Design review of a minibinder against a HotDog ACOT-type protein

The target was a HotDog ACOT-type domain-containing protein from the Terrabacteria group, possibly a single domain of it.

Target sequence: MPVADPTPEAKHIRDSIVTLSQMMRLEHANLHGNVHGGIVMKLVDEAGALTCMRHAQHPVVTVAMDNMSFRHPIQIGDLVTLTSRLTFVGRTSMEVRVEVEAENPFTGNRVHTNTAHLVYVALDTAGRPVPVPVLILETPEEQREFAEAEARQDERRAHRPAAGAKD

Starting binder: GEYYLDPENFIRLFLFRLERYGIDFDDSNEESLIEIFRDILEIAIEAGFEIDKDEYMDKLRERLASL

Structure prediction before any mutation:
């Protein structure tokens, strides 16, 4: 067997897509009927974690989450739909993109309210970081998003503060 | 975009997720929990996120001591 240790298996992005839907109720909102952003952030994190667990088949922990700002208010009675998909995987880490849509079920009006990115780490049964499968990229969009995520990571690492940098 | 990294909420979610997954810690393996948390913070730091590691570690120890 030329691959004596199994190379981490490879999986498609479509294999771990998660969709969650929930109607916003009174307990989710302030007195003016606007849904608290924290409720949506909790759903976003749950959707992202589910995608990552489906991909890795291990528990995961959240290590980073976008600071979300909502372009459109979400109100009581809206149907909120979250769609989560992987954009990038490292050795033990995974980045997801979560798209949030709000629909008024009486009018059918739908608006995209936010896109969030989150980063997770997969854990083994002892809670230690564990390798995750690599991604099979099927579409030009998937390839672009992966390259963009990789470039963001490279940019962050290259701009890490260096002591005493000189011109 | 900038990622949200509130230490209190980060630690609370971390511990909640471990418990939910059946990864339990007690006095006999508390140091293993601390090492794992440190490793995860280092992964986040290597990814470029601004994390005050000492602050997060101190808050984890405070949370564990309150049990």
């Amino acid at each position: 067997m030329p691959v004596a240790d199994p190379t981490p298996e490879a999986k498609h992005i479509r294999d771990s897509i998660v969709t969650l839907s929930q109607m916003m109720r009174l307990e989710h909102a302030n007195l003016h009927g606007n849904v608290h952003g924290g409720i949506v952030m909790k759903l976003v994190d749950e959707a992202g974690a589910l995608t990552c667990m489906r991909h890795a088949q291990h528990p995961v922990v959240t290590v980073a989450m976008d600071n979300m700002s909502f372009r459109h208010p979400i109100q009581i009675g809206d149907l909120v739909t979250l769609t989560s998909r992987l954009t990038f995987v490292g050795r033990t880490s995974m980045e997801v993109r979560v798209e949030v849509e709000a629909e008024n079920p009486f009018t059918g009006n739908r608006v995209h309210t936010n896109t969030a990115h989150l980063v997770y780490v997969a854990l083994d049964t002892a809670g230690r970081p564990v390798p995750v499968p690599v991604l099979i990229l099927e579409t030009p969009e998937e390839q672009r998003e992966f390259a963009e995520a990789e470039a963001r990571q490279d940019e962050r690492r290259a701009h890490r503060p260096a002591a005493g940098a000189k011109d | 975009g900038e990622y949200y990294l509130d230490p209190e909420n980060f630690i609370r979610l971390f511990l909640f997720r471990l418990e939910r997954y059946g990864i339990d810690f007690d006095d006999s393996n508390e140091e293993s929990l601390i090492e794992i948390f440190r490793d995860i913070l280092e992964i986040a730091i290597e990814a470029g996120f601004e994390i005050d590691k000492d602050e997060y570690m101190d808050k984890l120890r405070e949370r564990l001591a309150s049990l």

All structures and effects on binding described here are a model's predictions, and none was measured.

Round 1 put tyrosine in place of the binder's Phe49, and predicted affinity was essentially unchanged. Both rings lay against the target's Ala64, Val119 and Arg156, so this site seemed to accept either aromatic residue. Tyrosine added a hydrogen bond to Arg156, but elsewhere a backbone hydrogen bond between binder Glu2 and target Asn67 disappeared. The starting design remained the parent.

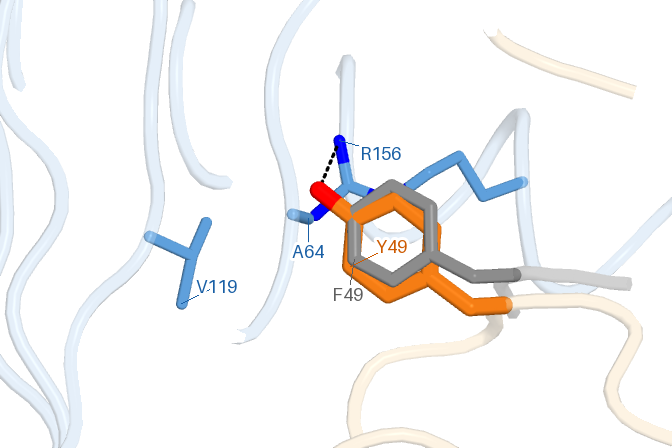
Tyrosine (orange) in place of binder Phe49 (gray), with the target's Ala64, Val119 and Arg156 in blue. Only one of the repeated predictions is pictured each time, with dashes for its possible hydrogen bonds; some don't hold up in repeat predictions, and the text doesn't count them.

Round 2 combined glutamine in place of Ala47 with leucine in place of Phe49, and came out behind in the prediction. In the parent, the backbone of Ala47, on the binder's second helix, had hydrogen-bonded to target Arg156. The variant could not be placed reliably on the target, so either the added polar group or the missing ring may have been responsible.

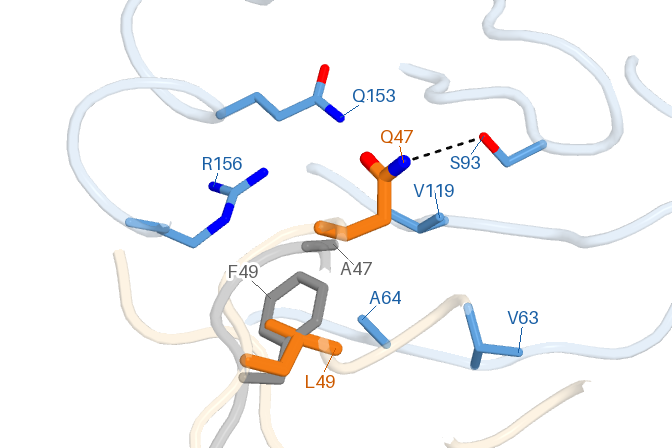
Glutamine in place of Ala47 and leucine in place of Phe49, near target Ser93, Val119 and Arg156.

With asparagine in place of Glu2 and histidine in place of Arg17, the modelled interface deteriorated in round 3. Arg17, on the binder's first helix, had formed a salt bridge with target Asp45 and a hydrogen bond to Thr62. In this variant histidine made neither and simply rested on Val61. Asn2 also lost the backbone bond to target Asn67, so the two mutations could not be judged separately.

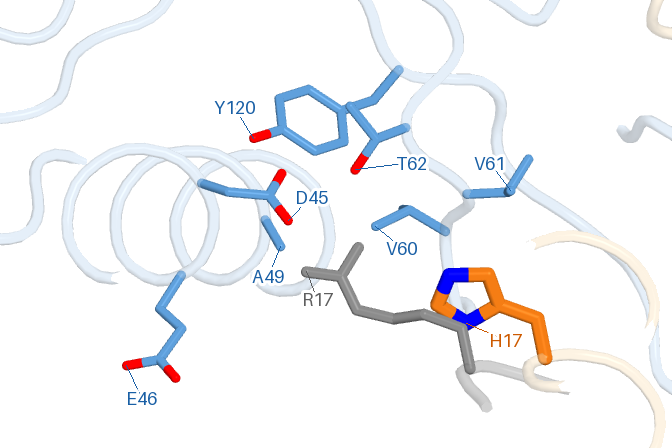
Histidine in place of Arg17, beside target Asp45, Val61 and Thr62.

Round 4 tried glutamine in place of Ile23 and methionine in place of Ala44, and fell far behind in the prediction. The binder's loop residue Ile23 had leaned on target Gly127, while Ala44 had only grazed Val63. No dependable binding arrangement emerged. Glutamine may have weakened a nonpolar contact, or methionine may have needed more room than the second helix allowed.

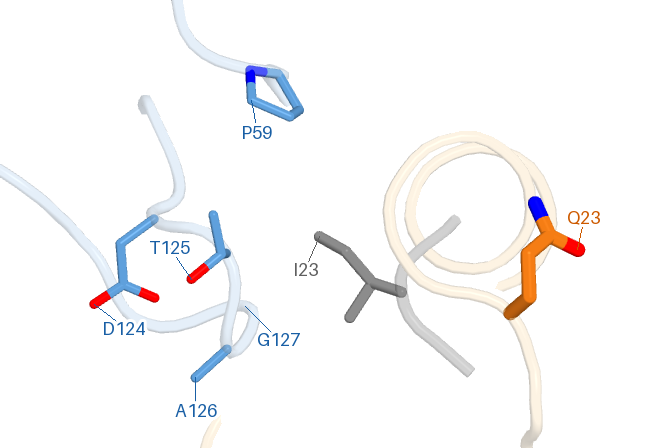
Glutamine in place of Ile23, overlaid on the parent's pose near target Pro59, Ala126 and Gly127.

In round 5, glutamate in place of Arg17 and methionine in place of Phe25 lowered predicted affinity. The model left the variant's position uncertain. Binder Phe25 had hardly reached target Ala126, whereas Arg17 had paired with Asp45. A negative charge facing that aspartate was a plausible cause, though it was not tested alone.

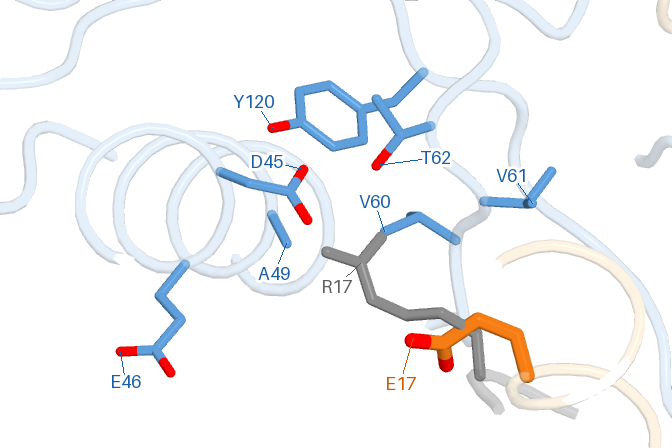
Glutamate in place of Arg17, near target Asp45, Glu46 and Thr62.

Round 6 brought alanine in place of Tyr3 and aspartate in place of Leu18, a pair predicted to be harmful. Tyr3, in the binder's N-terminal loop, had covered the target strand at Ala64, Met65 and Asp66, which a methyl group could hardly do. Leu18 had only brushed target Leu123, but a charge there might have disturbed the binder's own fold. The complex was too uncertain to tell.

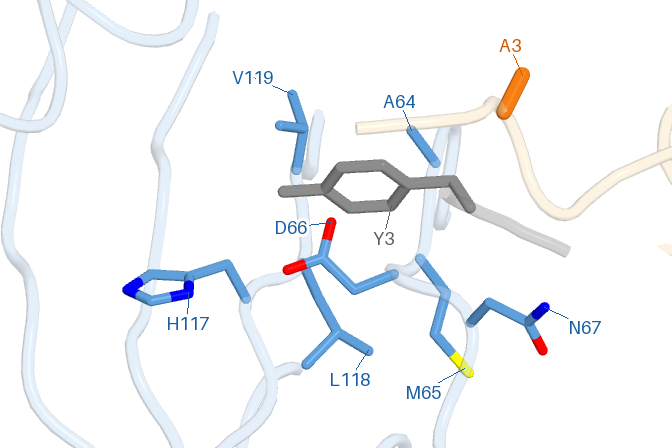
Alanine in place of Tyr3, by target Ala64, Met65 and Asp66.

Tryptophan in place of Leu13 and tyrosine in place of Gly48 made predicted affinity much lower in round 7. Both original residues had been marginal contacts, Leu13 near target Asp45 and Thr62, and Gly48 near Arg156. The variant found no convincing fit. The large rings may have crowded the interface, or the loop after the second helix may have needed glycine's flexibility.

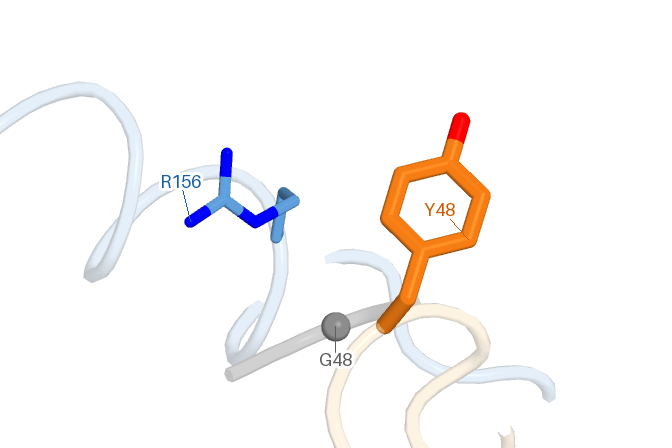
Tyrosine in place of Gly48, superimposed on the parent's pose beside target Arg156.

Round 8 introduced proline in place of both Leu13 and Phe49, and the modelled interface deteriorated sharply. No reliable pose remained. Proline lacks a backbone amide hydrogen and probably disrupted the binder's first helix at position 13, while at position 49 it removed the ring that had met target Ala64, Val119 and Arg156.

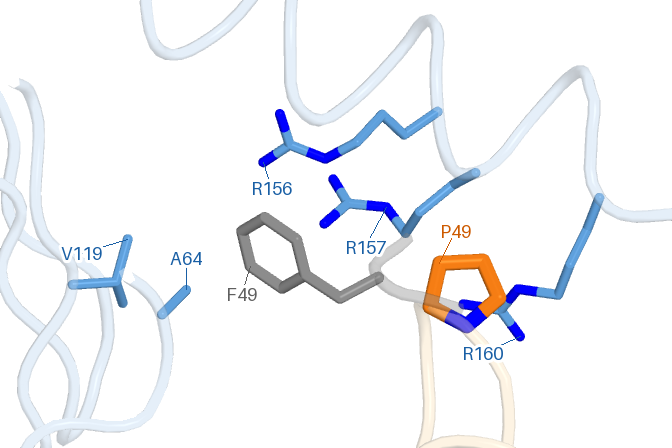
Proline in place of Phe49, laid onto the parent's pose near target Ala64, Val119 and Arg156.

Round 9 tested leucine in place of Ile36 alone, and it came out behind in the prediction. From the binder's second helix, Ile36 had rested against the target loop at Gly127 and Arg128. Leucine has the same size and differs in branching, yet the model could no longer position the binder with confidence. Shape may have mattered here, although the contacts did not show how.

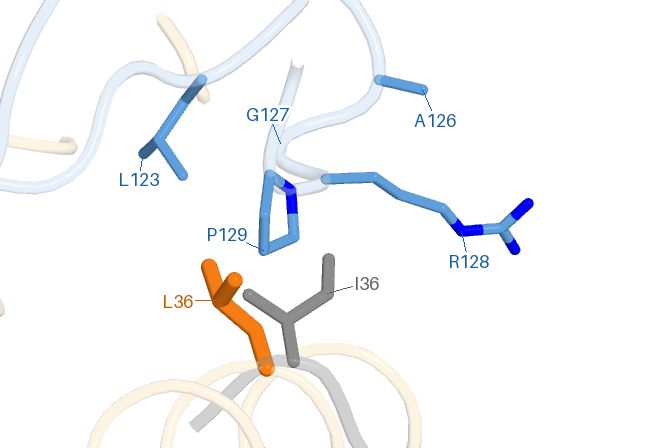
Leucine in place of Ile36, by target Gly127, Arg128 and Pro129.

For round 10, isoleucine in place of Tyr4 and proline in place of Leu18 were together predicted to be harmful. Binder Tyr4 had lain against target Asn67 and made a backbone hydrogen bond to Met65. The variant's pose was unresolved. Isoleucine could in principle keep a backbone bond, so proline within the first helix was a likely but unproven cause.

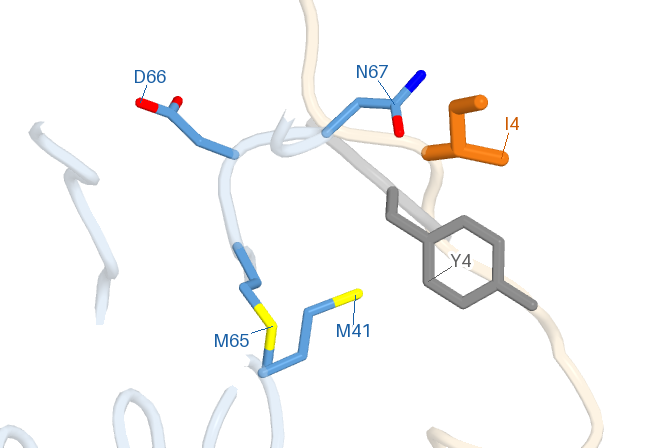
Isoleucine in place of Tyr4, overlaid on the parent's pose near target Met65, Asp66 and Asn67.

Round 11 paired phenylalanine in place of Ile43 with methionine in place of Phe49, and predicted affinity dropped. Binder Ile43 had nestled against target Val121 and Pro129. Both replacements were hydrophobic, but the variant did not settle into a clear pose, suggesting that nonpolar character alone was insufficient at one or both sites. The starting design was still the parent.

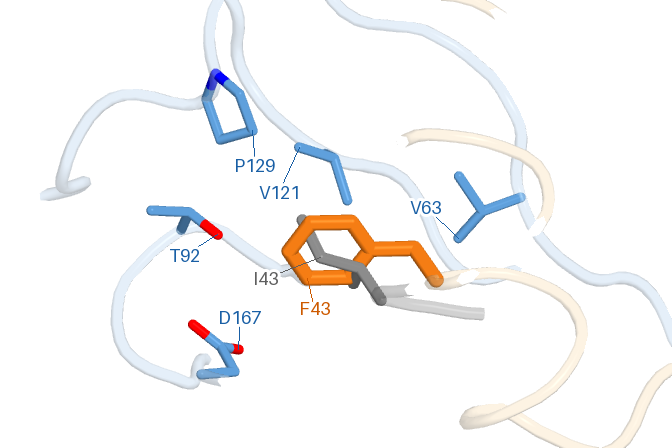
Phenylalanine in place of Ile43, near target Val121 and Pro129.

In round 12, leucine in place of Ala47 came out ahead in the prediction. Where alanine had offered a backbone hydrogen bond to target Arg156, leucine reached across to Ser93, presumably filling space that alanine left open. The gain came despite the loss of binder Glu2's bond to target Asn67 and of binder Phe14's contact with Val61. This design became the parent.

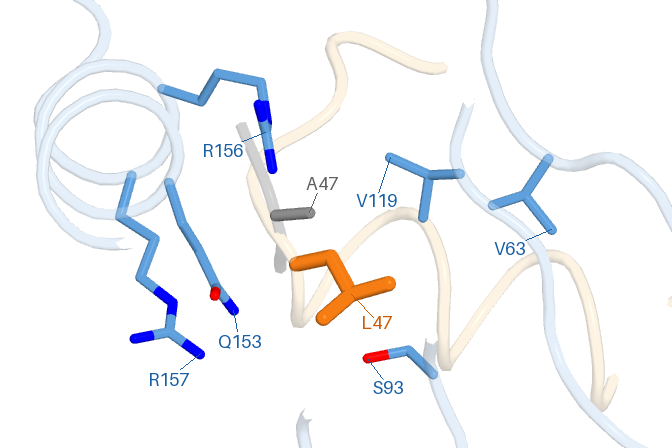
Leucine in place of Ala47, among target Ser93, Val119 and Arg156.

Round 13 placed tyrosine in place of Gly1 and aspartate in place of Phe49, and the modelled interface deteriorated badly. Neither residue at position 1 held on to the target. Asp49 only skimmed target Val63 and Ala64, giving up the contacts with Val119 and Arg156. A small charged group on that largely nonpolar patch seemed the likelier cause.

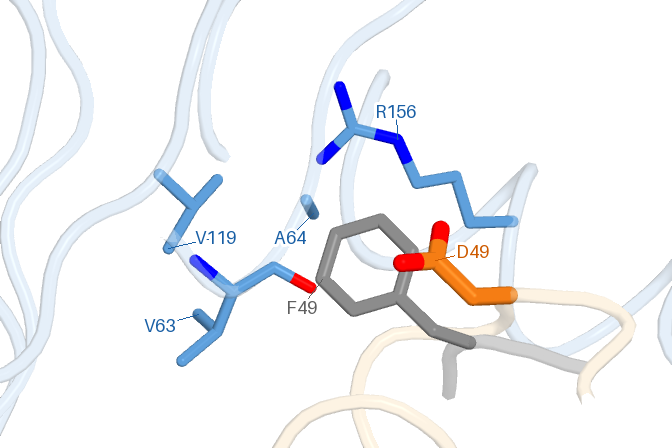
Aspartate in place of Phe49, near target Val63, Ala64, Val119 and Arg156.

With tyrosine in place of Leu47, round 14 gave much lower predicted affinity. Yet tyrosine touched more of the target, packing against Phe88, Ser93, Val119 and Gln153, with a hydrogen bond to Ser93 and a backbone bond to Arg156. Binder Leu5 did lose contact with target Ala64, but the contacts did not account for so large a fall. The ring may have been too bulky to fit without strain.

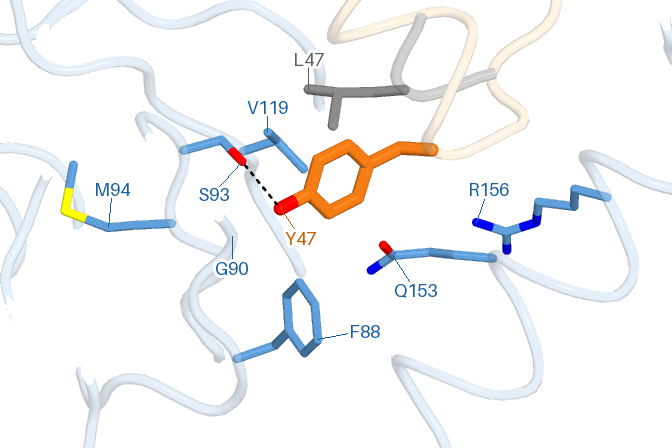
Tyrosine in place of Leu47, among target Phe88, Ser93, Val119 and Gln153.

Round 15 combined histidine in place of Arg17 with valine in place of Ile40, and the modelled interface improved. The salt bridge was gone, but His17 hydrogen-bonded to target Asp45 and Thr62 and packed against Val61. Val40 kept its contact with target Val61 while releasing Leu123 and Pro129, and binder Phe14 returned to Val61. Histidine had made neither hydrogen bond in round 3, so its value apparently depended on the rest of the binder. Both mutations passed into the new parent, with the credit undivided.

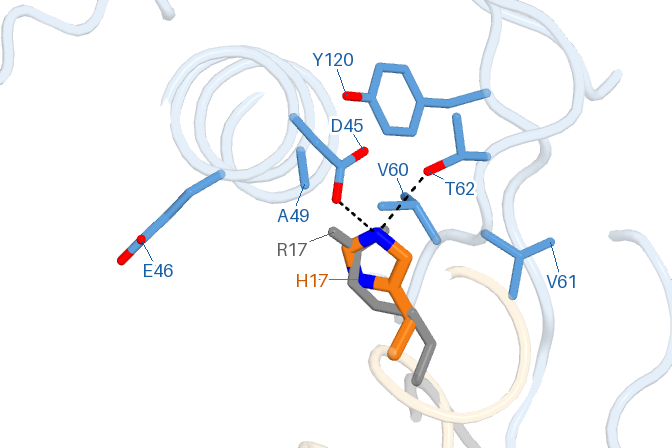
Histidine in place of Arg17, with target Asp45, Val61 and Thr62.

Tryptophan in place of Phe10 and leucine in place of Glu46 were predicted to be very harmful in round 16. Trp10 retained the packing on target Val63 and added hydrogen bonds to the backbone of Thr62 and Val63, while Leu46 kept a backbone bond to Arg157. However, binder Tyr3, Leu5 and Ala44 lost contacts with target Glu95, Thr62 and Val63, respectively. The larger ring may have displaced its neighbors, though a cost from losing the glutamate could not be excluded.

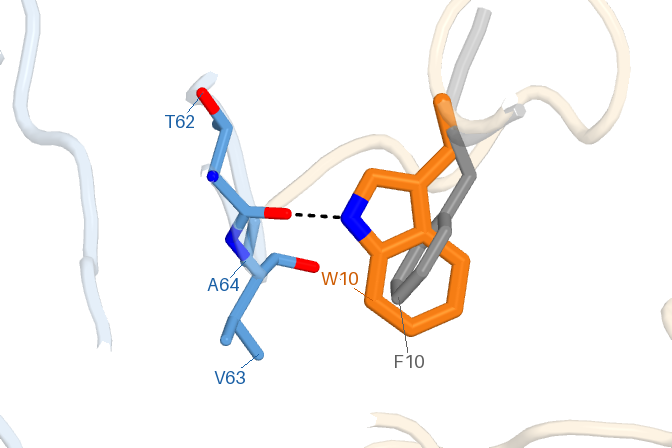
Tryptophan in place of Phe10, against target Thr62, Val63 and Ala64.

Round 17 put methionine in place of Tyr3 and arginine in place of Ser32, and predicted affinity rose. In this parent, Tyr3 had touched target Ala64, Glu95, His117 and Val119 and hydrogen-bonded to Glu95. The flexible methionine instead lay across Met65, Asp66, His117, Leu118 and Val119. Ser32 had made no lasting contact, whereas Arg32 bonded to the backbone of target Ala126, despite the nearby positive charge of Arg128. The backbone of binder Ile45 also gained a bond to target Arg160. Either mutation could have driven the gain, and both were carried forward.

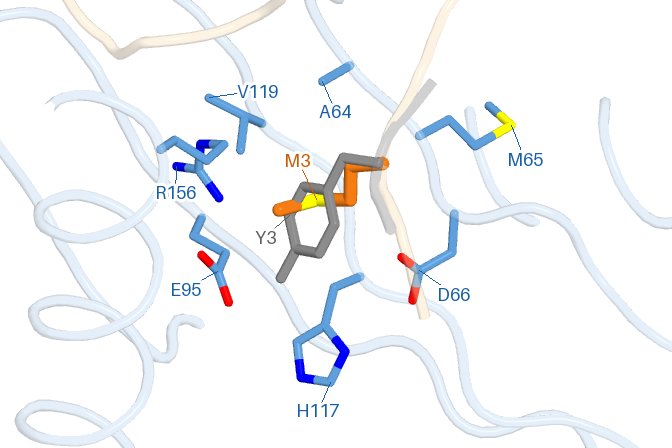
Methionine in place of Tyr3, near target Met65, Asp66, His117 and Val119.

In round 18, glycine in place of Glu50 left the prediction about level. This binder loop position had made no persistent contact, and glycine only just reached target Arg160. Binder Ile45 lost its backbone bond to that arginine with no evident cost. The parent was retained.

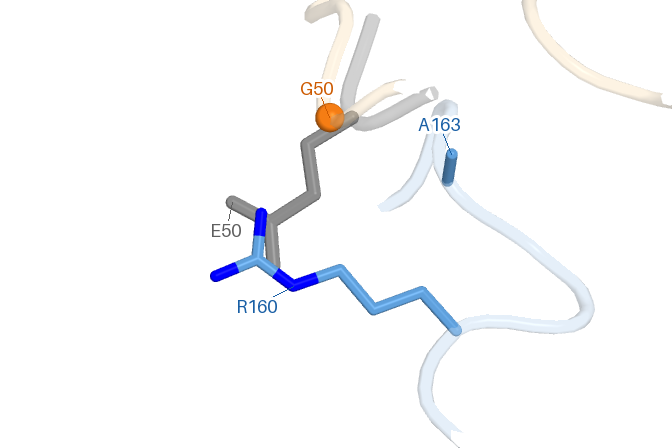
Glycine in place of Glu50, near target Arg160 and Ala163.

The best design overall came from round 17 and carried Met3, His17, Arg32, Val40 and Leu47. Its interface was modelled with confidence, and its predicted affinity was far higher than that of the starting design.

Final binder: GEMYLDPENFIRLFLFHLERYGIDFDDSNEERLIEIFRDVLEIAIELGFEIDKDEYMDKLRERLASL

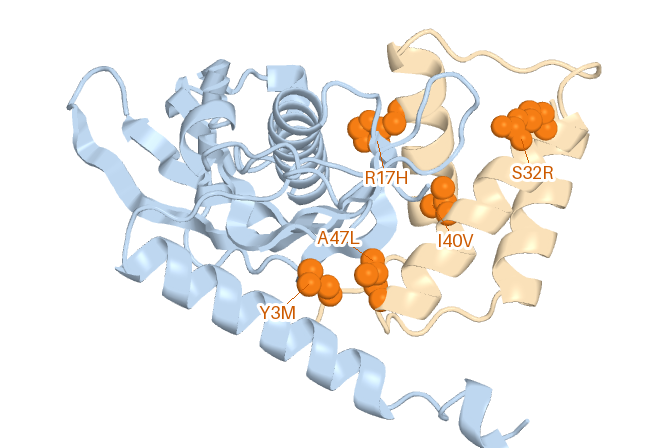
The final complex, with the target in pale blue, the binder in pale orange and the side chains that differ from the start as orange spheres.

The predictions favored hydrophobic coverage of the target strand from Val61 to Met65, supplied by binder Leu5, Phe10, Phe14, Val40 and Ala44 and anchored by the backbone bond from Tyr4 to target Met65. Around it, they favored an aromatic ring at binder position 49 against Ala64, Val119 and Arg156, a medium aliphatic side chain at 47 against Ser93, and a long nonpolar one at 3 near His117 and Val119. Binder Ile36 and Ile43 suited the target's Gly127, Val121 and Pro129, and Tyr21 covered Met53 and Pro59. The preferred polar contacts were a hydrogen-bond donor at binder position 17 for target Asp45 and Thr62, and possibly arginine at 32 for the Ala126 backbone.

Tyrosine at binder position 47 and leucine at 36 were each disfavored on their own. Paired mutations also argued, less directly, against helix prolines, acidic residues at 17, 18 or 49, nonaromatic residues at 49, and larger side chains at 10, 13, 43, 44 or 48. Extra contacts did not guarantee higher predicted affinity, and the model appeared to reward a side chain that fitted its site without disturbing the packing around it.